An antibody that wants to hold a small helical protein has a problem of mixed chemistry to solve. At this site, acidic and basic side chains lay among small nonpolar ones, beside a proline-containing loop, and any polar group that a binder strips of water needs a new partner in return. Our target was the exodeoxyribonuclease 7 small subunit from Caulobacter vibrioides.

The target sequence: MTDAANPPADISALSFEEALSQLERIVQELESGQAALERSIDIYERGAALKAHCEKKLEAARLKVEKIVLGQGGAVAAEPAEFN

The starting antibody Fv: VH: EVQLLESGGGLVQPGGSLRLSCAASGFTLSGSNMSWVRQAPGKGLEWVSSIARADGRTYYADSVKGRFTISRDNSKNTLYLQMNSLRAEDTAVYYCARDDSYDDDSLDFLSVWGQGTTVTVSS VL: QAVLTQPASLSASPGASASLTCTLRSGISLDYYFHYWYQQKPGSPPQYLLRYLPDSSKQQGSGVPSRFSGSKDASANAGILLISGLQSEDEADYYCMILRGYGAVFGGGTKLTVL

Co-folded model of the target and the binder:
């Protein structure tokens, strides 16, 4: 089972949009019902890792927005958080 | 200017040890994923080891697991490769390399390379 | 079975185009892996050229001429580095790479001769 906190390099190299595109493709294949059981398990596991990667990127974006809001409300110049 | 400079290569007998260094300048080493890649004489590129930027997790090619150790010293801004139990097939030029990330849409792996240091393992 | 296979050599004339292939092992899908491409001239370290993923935006390395581009050959399960308008300085070794697991896997390299 892939460690969701430490995804494989090929997943961690994906942008949010690239990961989401791959996830969408996986969902379409699973919904079609055409894949054999073993393949379905394999692409489901990749989909879970892609989902975790997307969630990590969304959380980073949420923190960046929160930092800007706090800076504006506190009269302190805020620096945007860096995405990784 | 971002620069990587390897050192510590040399001639060593089989079973011996060497420690390679990669001095980084123009950026903070711990802020980047770092790798060692080697190239045997007249041969292609082979990834050896990597260390992750944030948590410092280390990864190794199967050919070097248990013999090589990647590490960094943030106070010296230097990456290391400790090589033990050296074999003739470890003879290569060893490069250190850095991943670049320009923005969320630009994830370039092994985009900045040093000049390399030569390791020769021979009786 | 090698994960990535590249032809050992390729020759082409100045001004022509070269198509350098990087074939993935059977069972590895071309659609999920960026093909990273590197150029290496004698006595020098590799230099990053570009990466390519089907259905994704192209990613050119800093200072890399636009005559270098990526594409795919789905029938061969291969990534392609296309070099148009070949110049003498394009004579070099070319490596493809994919990220797999927690590391990188390189092809064996192609020596491009411009003559």

Binder residues carry the label VH or VL, and numbering runs sequentially along each chain, not by an antibody scheme. Every structure and outcome here was computed, so these are predictions of binding and not measurements. A script chose the replacements, making each mutant from the best design so far, which I'll call the baseline.

## Mutant 1

Introducing VH Arg53→Tyr/Asp104→Tyr and VL Tyr102→Ile/Gly103→Leu sharply decreased predicted affinity. VL Tyr102 had lain against target Asn6, Pro7 and Pro8 and hydrogen-bonded to the Asn6 backbone, while the other three positions had made little or no contact. Aromatic rings stack well on proline, so losing this one was a plausible cause. The mutant could not be placed reliably on the target, however, and the blame could not be divided.

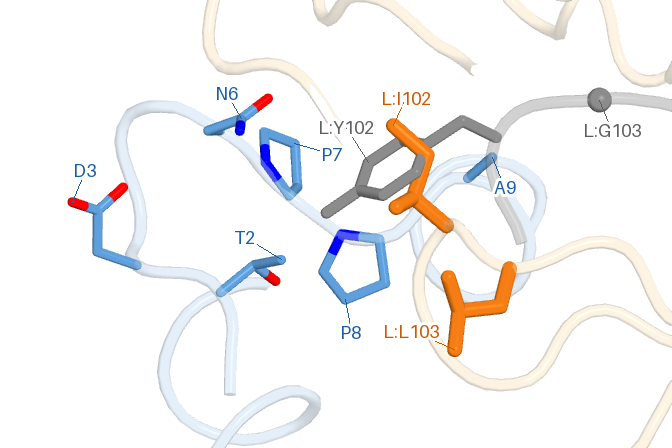
VL Tyr102→Ile/Gly103→Leu near target Asn6, Pro7, Pro8 and Ala9, with old side chains gray, new ones orange and target residues blue. Throughout, dashed lines are the polar contacts of just the one model drawn; the text follows the consensus of the predictions, so the two can differ.

## Mutant 2

With VL Leu99→His/Tyr102→Leu, predicted binding deteriorated relative to the baseline. VL Leu99 had rested on target Ala9 and Asp10, just beyond the stretch held by VL Tyr102. No dependable pose emerged, but I suspect that adding a polar ring and removing the tyrosine loosened CDR-L3's hold on this segment.

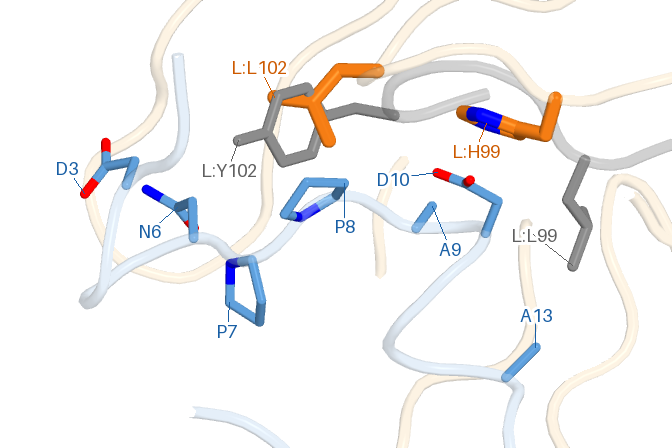
VL Leu99→His/Tyr102→Leu beside target residues Asn6 through Asp10.

## Mutant 3

The variant with VH Asp104→Leu/Phe109→Trp and VL Leu99→His/Gly101→Thr looked like a far worse binder in the prediction. VL Gly101 had made a backbone-to-backbone hydrogen bond with target Ala9, which VL Leu99 also touched, and VH Phe109 had met target Ala13. A branched threonine may have obstructed that close backbone approach, though the new arrangement was too uncertain to tell.

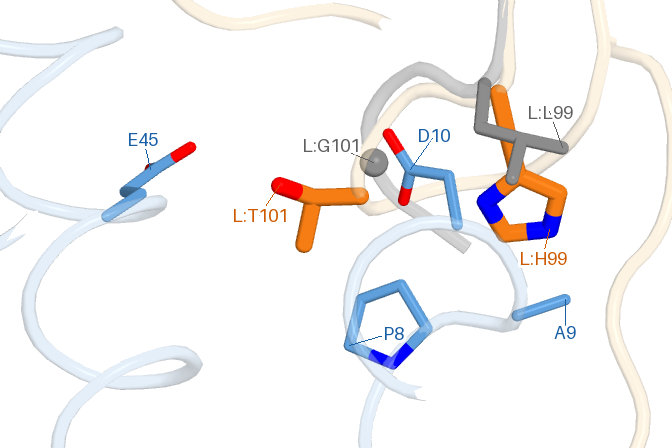
VL Leu99→His/Gly101→Thr near target Pro8, Ala9 and Asp10, with the old binder laid onto the new pose.

## Mutant 4

For this binder, VH Asp104→Ile with VL Tyr32→Asp/Tyr36→Ile/Leu53→Asn hindered predicted binding. VL Tyr32 had leaned on target Gln22 and Arg46, whereas the others had at most grazed the target. You might expect aspartate to suit a nearby arginine, but it offers much less surface than a ring. That may have mattered, although there was no trustworthy pose to inspect.

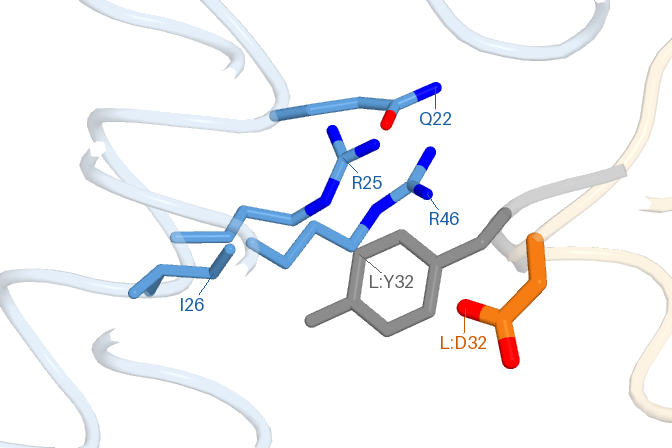
VL Tyr32→Asp with target Gln22, Arg25, Ile26 and Arg46.

## Mutant 5

Introducing VH Arg57→Lys and VL Asp31→Trp/Tyr32→Thr/Asp55→Asn lowered the computed affinity. Both VL aspartates had formed salt bridges with target Arg25, and their neutral successors only brushed it. VH Lys57 kept the bridge to target Asp3, and VL Thr32 still reached target Gln22 and Arg46, but the pose shifted and VL Tyr33 left target Asp10. Removing both negative charges from around that arginine seemed a likely contributor.

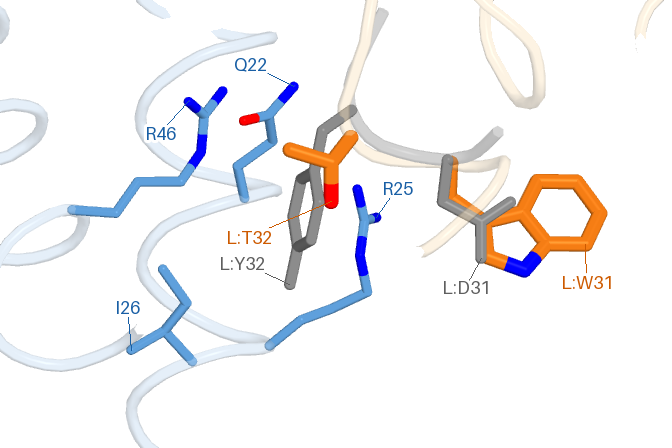
VL Asp31→Trp/Tyr32→Thr with target Gln22, Arg25, Ile26 and Arg46.

## Mutant 6

With VL Tyr32→Trp/Phe34→Tyr, predicted binding improved over the baseline. VL Trp32 kept the contacts with target Gln22 and Arg46, extended to Ile26, and gained a backbone hydrogen bond to Gln22. VL Tyr34 stayed against target Leu14 and Glu18 while adding a hydrogen bond to the glutamate.

Notice that each replacement preserved the old packing and added to it, one with a broader ring and the other with a hydroxyl. Either or both could have produced the gain, and both were carried into the new baseline.

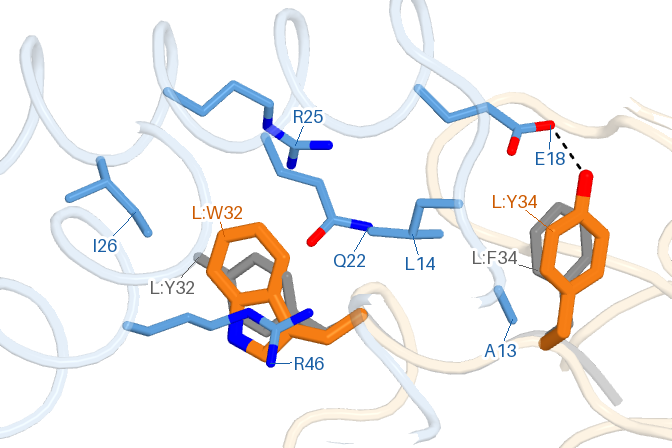
VL Tyr32→Trp/Phe34→Tyr among target Leu14, Glu18, Gln22, Ile26 and Arg46.

## Mutant 7

The VH Ala54→Gly/Arg57→Asp/Asp100→Tyr/Phe109→Tyr variant was predicted to bind about as well as the baseline. VH Tyr109 settled against target Ala13, where the phenylalanine no longer made steady contact. Meanwhile, VH position 57 lost its salt bridge to target Asp3, and VL Asp55 lost its bridge to target Arg25. Gains and losses may have cancelled, and the baseline stayed.

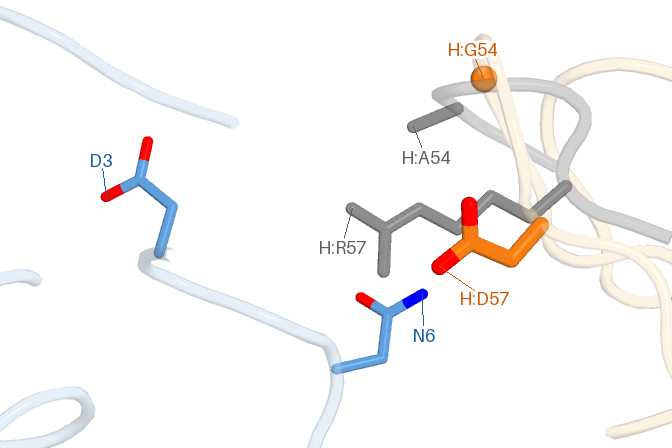
VH Ala54→Gly/Arg57→Asp near target Asp3 and Asn6.

## Mutant 8

For this binder, VL Asp55→Gln/Gly101→Tyr severely hindered modelled binding. The first replacement removed a charge that had paired with target Arg25, and the second put a large ring where glycine had bonded to the backbone of target Ala9. Lost attraction and crowding were both reasonable explanations, with no reliable pose to separate them.

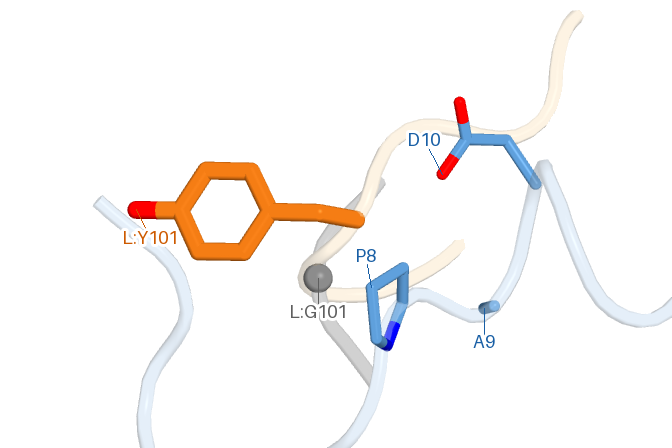
VL Gly101→Tyr beside target Pro8, Ala9 and Asp10.

## Mutant 9

Introducing VH Ser101→Thr/Asp105→Gly/Phe109→Tyr and VL Ser29→Ile slightly increased predicted affinity. VH Tyr109 covered target Ala9, Ser12 and Ala13, small residues that leave room for a ring. VH Gly105 removed a negative charge from beside target Glu17, although VH Asp104 now approached target Glu18 and VL Asp31 lost its bridge to target Arg25. The other two replacements made little or no contact. These trade-offs may explain why the gain was small, and all four replacements entered the baseline.

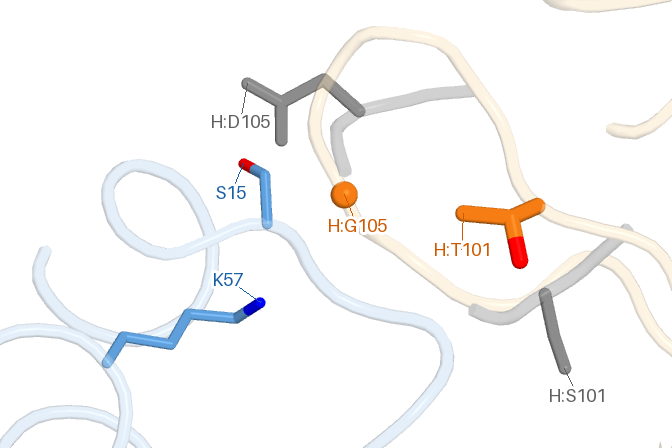
VH Ser101→Thr/Asp105→Gly with target Ser15 and Lys57.

## Mutant 10

With VH Arg53→Tyr/Tyr59→His/Tyr109→Gly and VL Leu99→Trp, predicted binding slipped slightly below the baseline. All three VH positions lost their target contacts, including the ring's coverage of Ala9, Ser12 and Ala13. VL Trp99 retained target Ala9 and Asp10 and also reached Ala13, perhaps making up part of the loss.

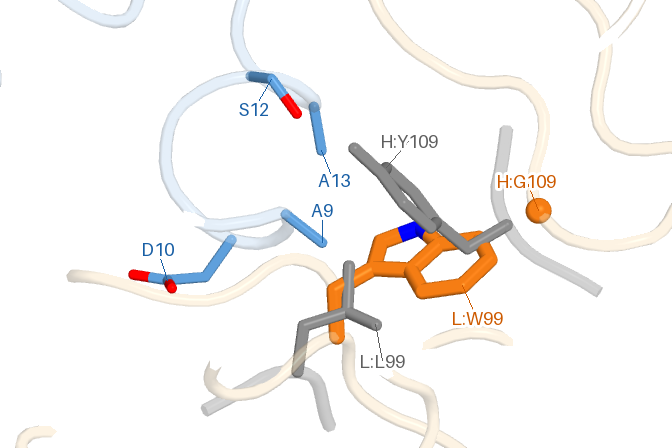
VL Leu99→Trp and VH Tyr109→Gly around target Ala9, Asp10, Ser12 and Ala13.

## Mutant 11

The variant with VH Leu107→Lys and VL Tyr33→Arg/Leu53→His/Asp55→Gln looked like a much poorer binder in the model. In that order, the old residues had contacted target Ser12, Asp10, the Leu14 and Glu18 pair, and Arg25. No convincing pose remained. Even near target acids, added positive charge apparently could not make up for disturbing so much packing and a salt bridge.

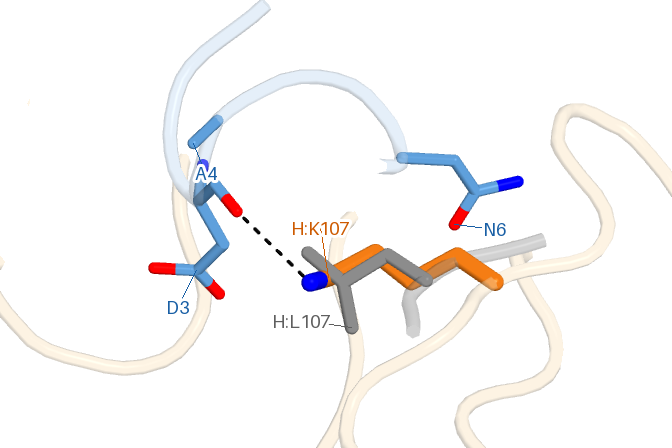
VH Leu107→Lys with target Asp3, Ala4 and Asn6, the old binder laid onto the new pose.

## Mutant 12

For this binder, VH Asn33→Gly/Ala54→Gly/Arg57→Asp/Tyr102→Pro helped predicted binding. VH position 57 gave up its salt bridge with target Asp3 for a glancing touch on Asn6, and the other positions had no steady contact before or after. The contacts therefore did not explain the gain. Glycine and proline alter the shapes a loop can take, which might have mattered. All four replacements were carried forward.

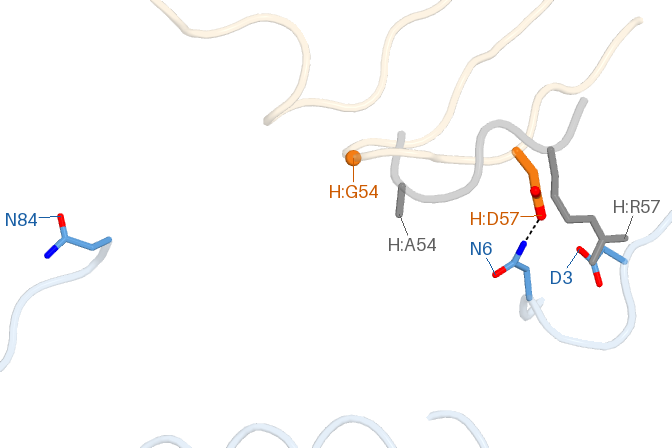
VH Ala54→Gly/Arg57→Asp with target Asp3, Asn6 and Asn84.

## Mutant 13

Introducing VH Leu29→Ile/Ala52→Glu/Asp99→Ile and VL Ala104→Met decreased the expected affinity. None of these positions held the target steadily in either form. Contacts did rearrange along CDR-H3, where VH Gly105 lost a backbone hydrogen bond to target Lys57 and VH Asp104 gained a salt bridge to it. The effect was presumably indirect, and its cause remained unclear.

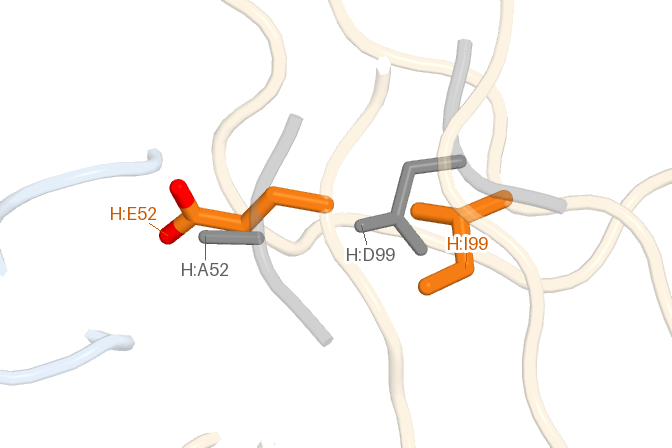
VH Ala52→Glu/Asp99→Ile, with no target residue close enough to be drawn.

## Mutant 14

With VH Ser111→Asp and VL Pro54→Asp, predicted binding stayed about level with the baseline. Neither original residue had made steady contact, and afterwards VL Asp54 merely grazed target Arg25. An extra acid near that arginine, without a salt bridge, seemed to offer little. Neither replacement was kept.

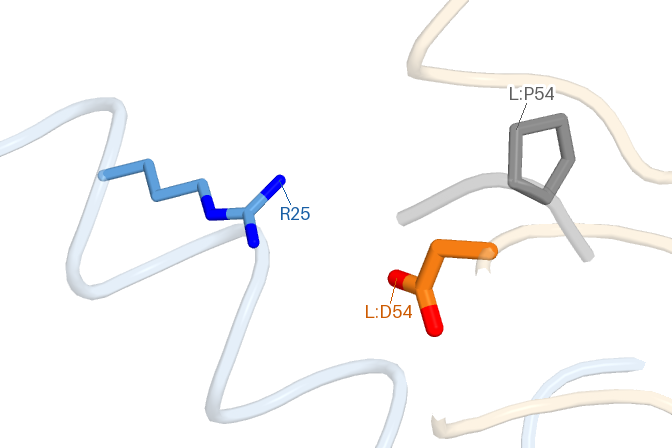
VL Pro54→Asp beside target Arg25.

## Mutant 15

The VL Tyr34→Glu/Leu99→His variant was predicted to be a far worse binder than the baseline. VL Tyr34 had packed against target Leu14 and hydrogen-bonded to Glu18, so a glutamate there would probably trade both for repulsion. The histidine also displaced the leucine that had met target Ala9 and Asp10. The pose became uncertain, and either change could have contributed.

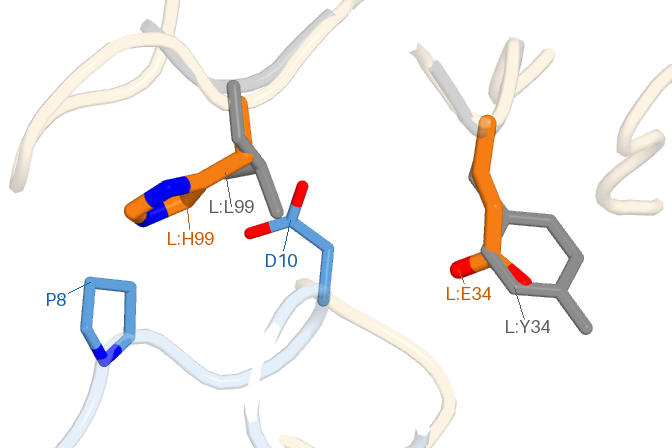
VL Tyr34→Glu/Leu99→His with target Pro8 and Asp10, the old binder laid onto the new pose.

## Mutant 16

For this binder, VH Asp57→Ser with VL Ile29→Ser was roughly neutral for predicted binding. VH Ser57 turned a faint contact with target Asn6 into a hydrogen bond. VL position 29 lost its light touch on target Arg39, and VL Trp32 lost packing with target Ile43 and a backbone bond to Arg46. Neither old side chain appeared essential, but the baseline was retained.

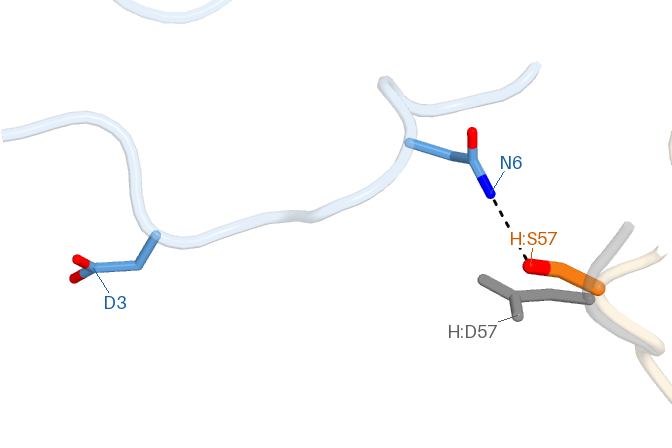
VH Asp57→Ser near target Asp3 and Asn6.

## Mutant 17

Introducing VH Asp57→Arg/Gly105→Asp, which restored two starting residues, decreased predicted affinity. VH Arg57 regained its salt bridge to target Asp3. VH Asp105 formed one with target Lys57 and contacted Ser15 and Phe16, but it also sat near the like charge of Glu17. That repulsion, or the loss of glycine's flexibility, may have outweighed the additions, though the contacts did not settle it. New salt bridges alone were no guarantee of a better prediction.

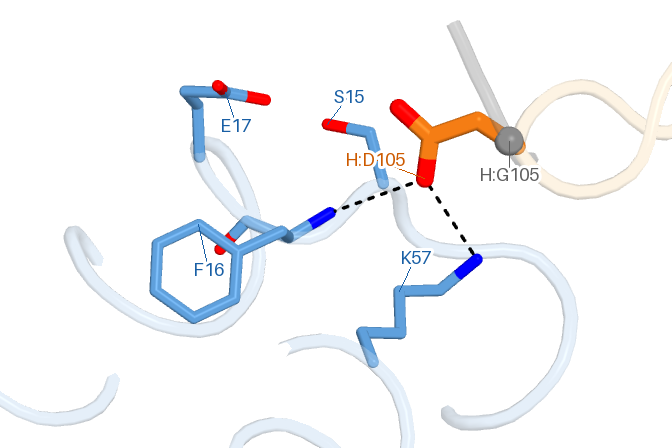
VH Gly105→Asp among target Ser15, Phe16, Glu17 and Lys57.

## What the predictions favored

The best design was mutant 12, predicted to bind far better than the start, with a moderately confident modelled interface. It carried VH Asn33→Gly/Ala54→Gly/Arg57→Asp/Ser101→Thr/Tyr102→Pro/Asp105→Gly/Phe109→Tyr and VL Ser29→Ile/Tyr32→Trp/Phe34→Tyr.

Its sequence: VH: EVQLLESGGGLVQPGGSLRLSCAASGFTLSGSGMSWVRQAPGKGLEWVSSIARGDGDTYYADSVKGRFTISRDNSKNTLYLQMNSLRAEDTAVYYCARDDTPDDGSLDYLSVWGQGTTVTVSS VL: QAVLTQPASLSASPGASASLTCTLRSGIILDWYYHYWYQQKPGSPPQYLLRYLPDSSKQQGSGVPSRFSGSKDASANAGILLISGLQSEDEADYYCMILRGYGAVFGGGTKLTVL

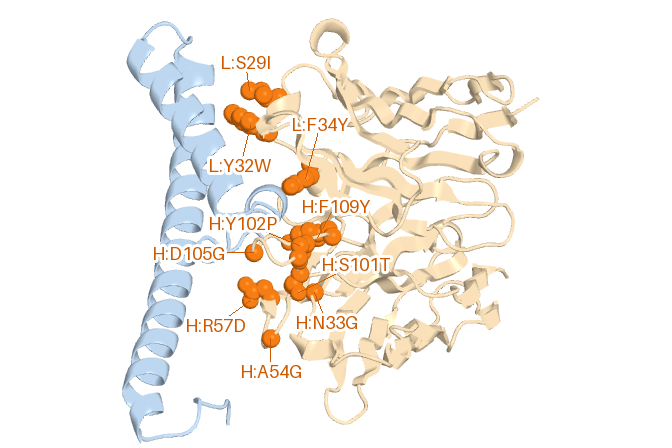
The whole final complex, with the target pale blue, the binder pale orange and side chains that differ from the start as orange spheres.

So what did this target want? Since replacements always came in groups, the answer for any one position is an inference. The predictions favored an interface carried largely by VL aromatics: a broad ring at VL 32 against target Ile26, Ile43 and Arg46, tyrosine at VL 34 for target Leu14 and Glu18, and tyrosines at VL 33 and VL 102 for target Asp10 and the proline pair, respectively. They also favored a nonpolar side chain at VL 99, glycine at VL 101 against target Ala9, and acids at VL 31 and VL 55 facing target Arg25.

On VH, the preferences were milder: a ring at position 109 over target Ala9 and Ala13, glycine at 105, and a small polar residue at 57, with Leu107 retained beside target Ser12. The predictions went against combinations that stripped the VL rings, put histidine at VL 99, enlarged VL Gly101 or neutralized the partners of target Arg25. They also suggested caution in adding acids beside target Glu17 and Glu18, and they favored keeping existing packing while extending it with a larger ring or a well-placed hydroxyl.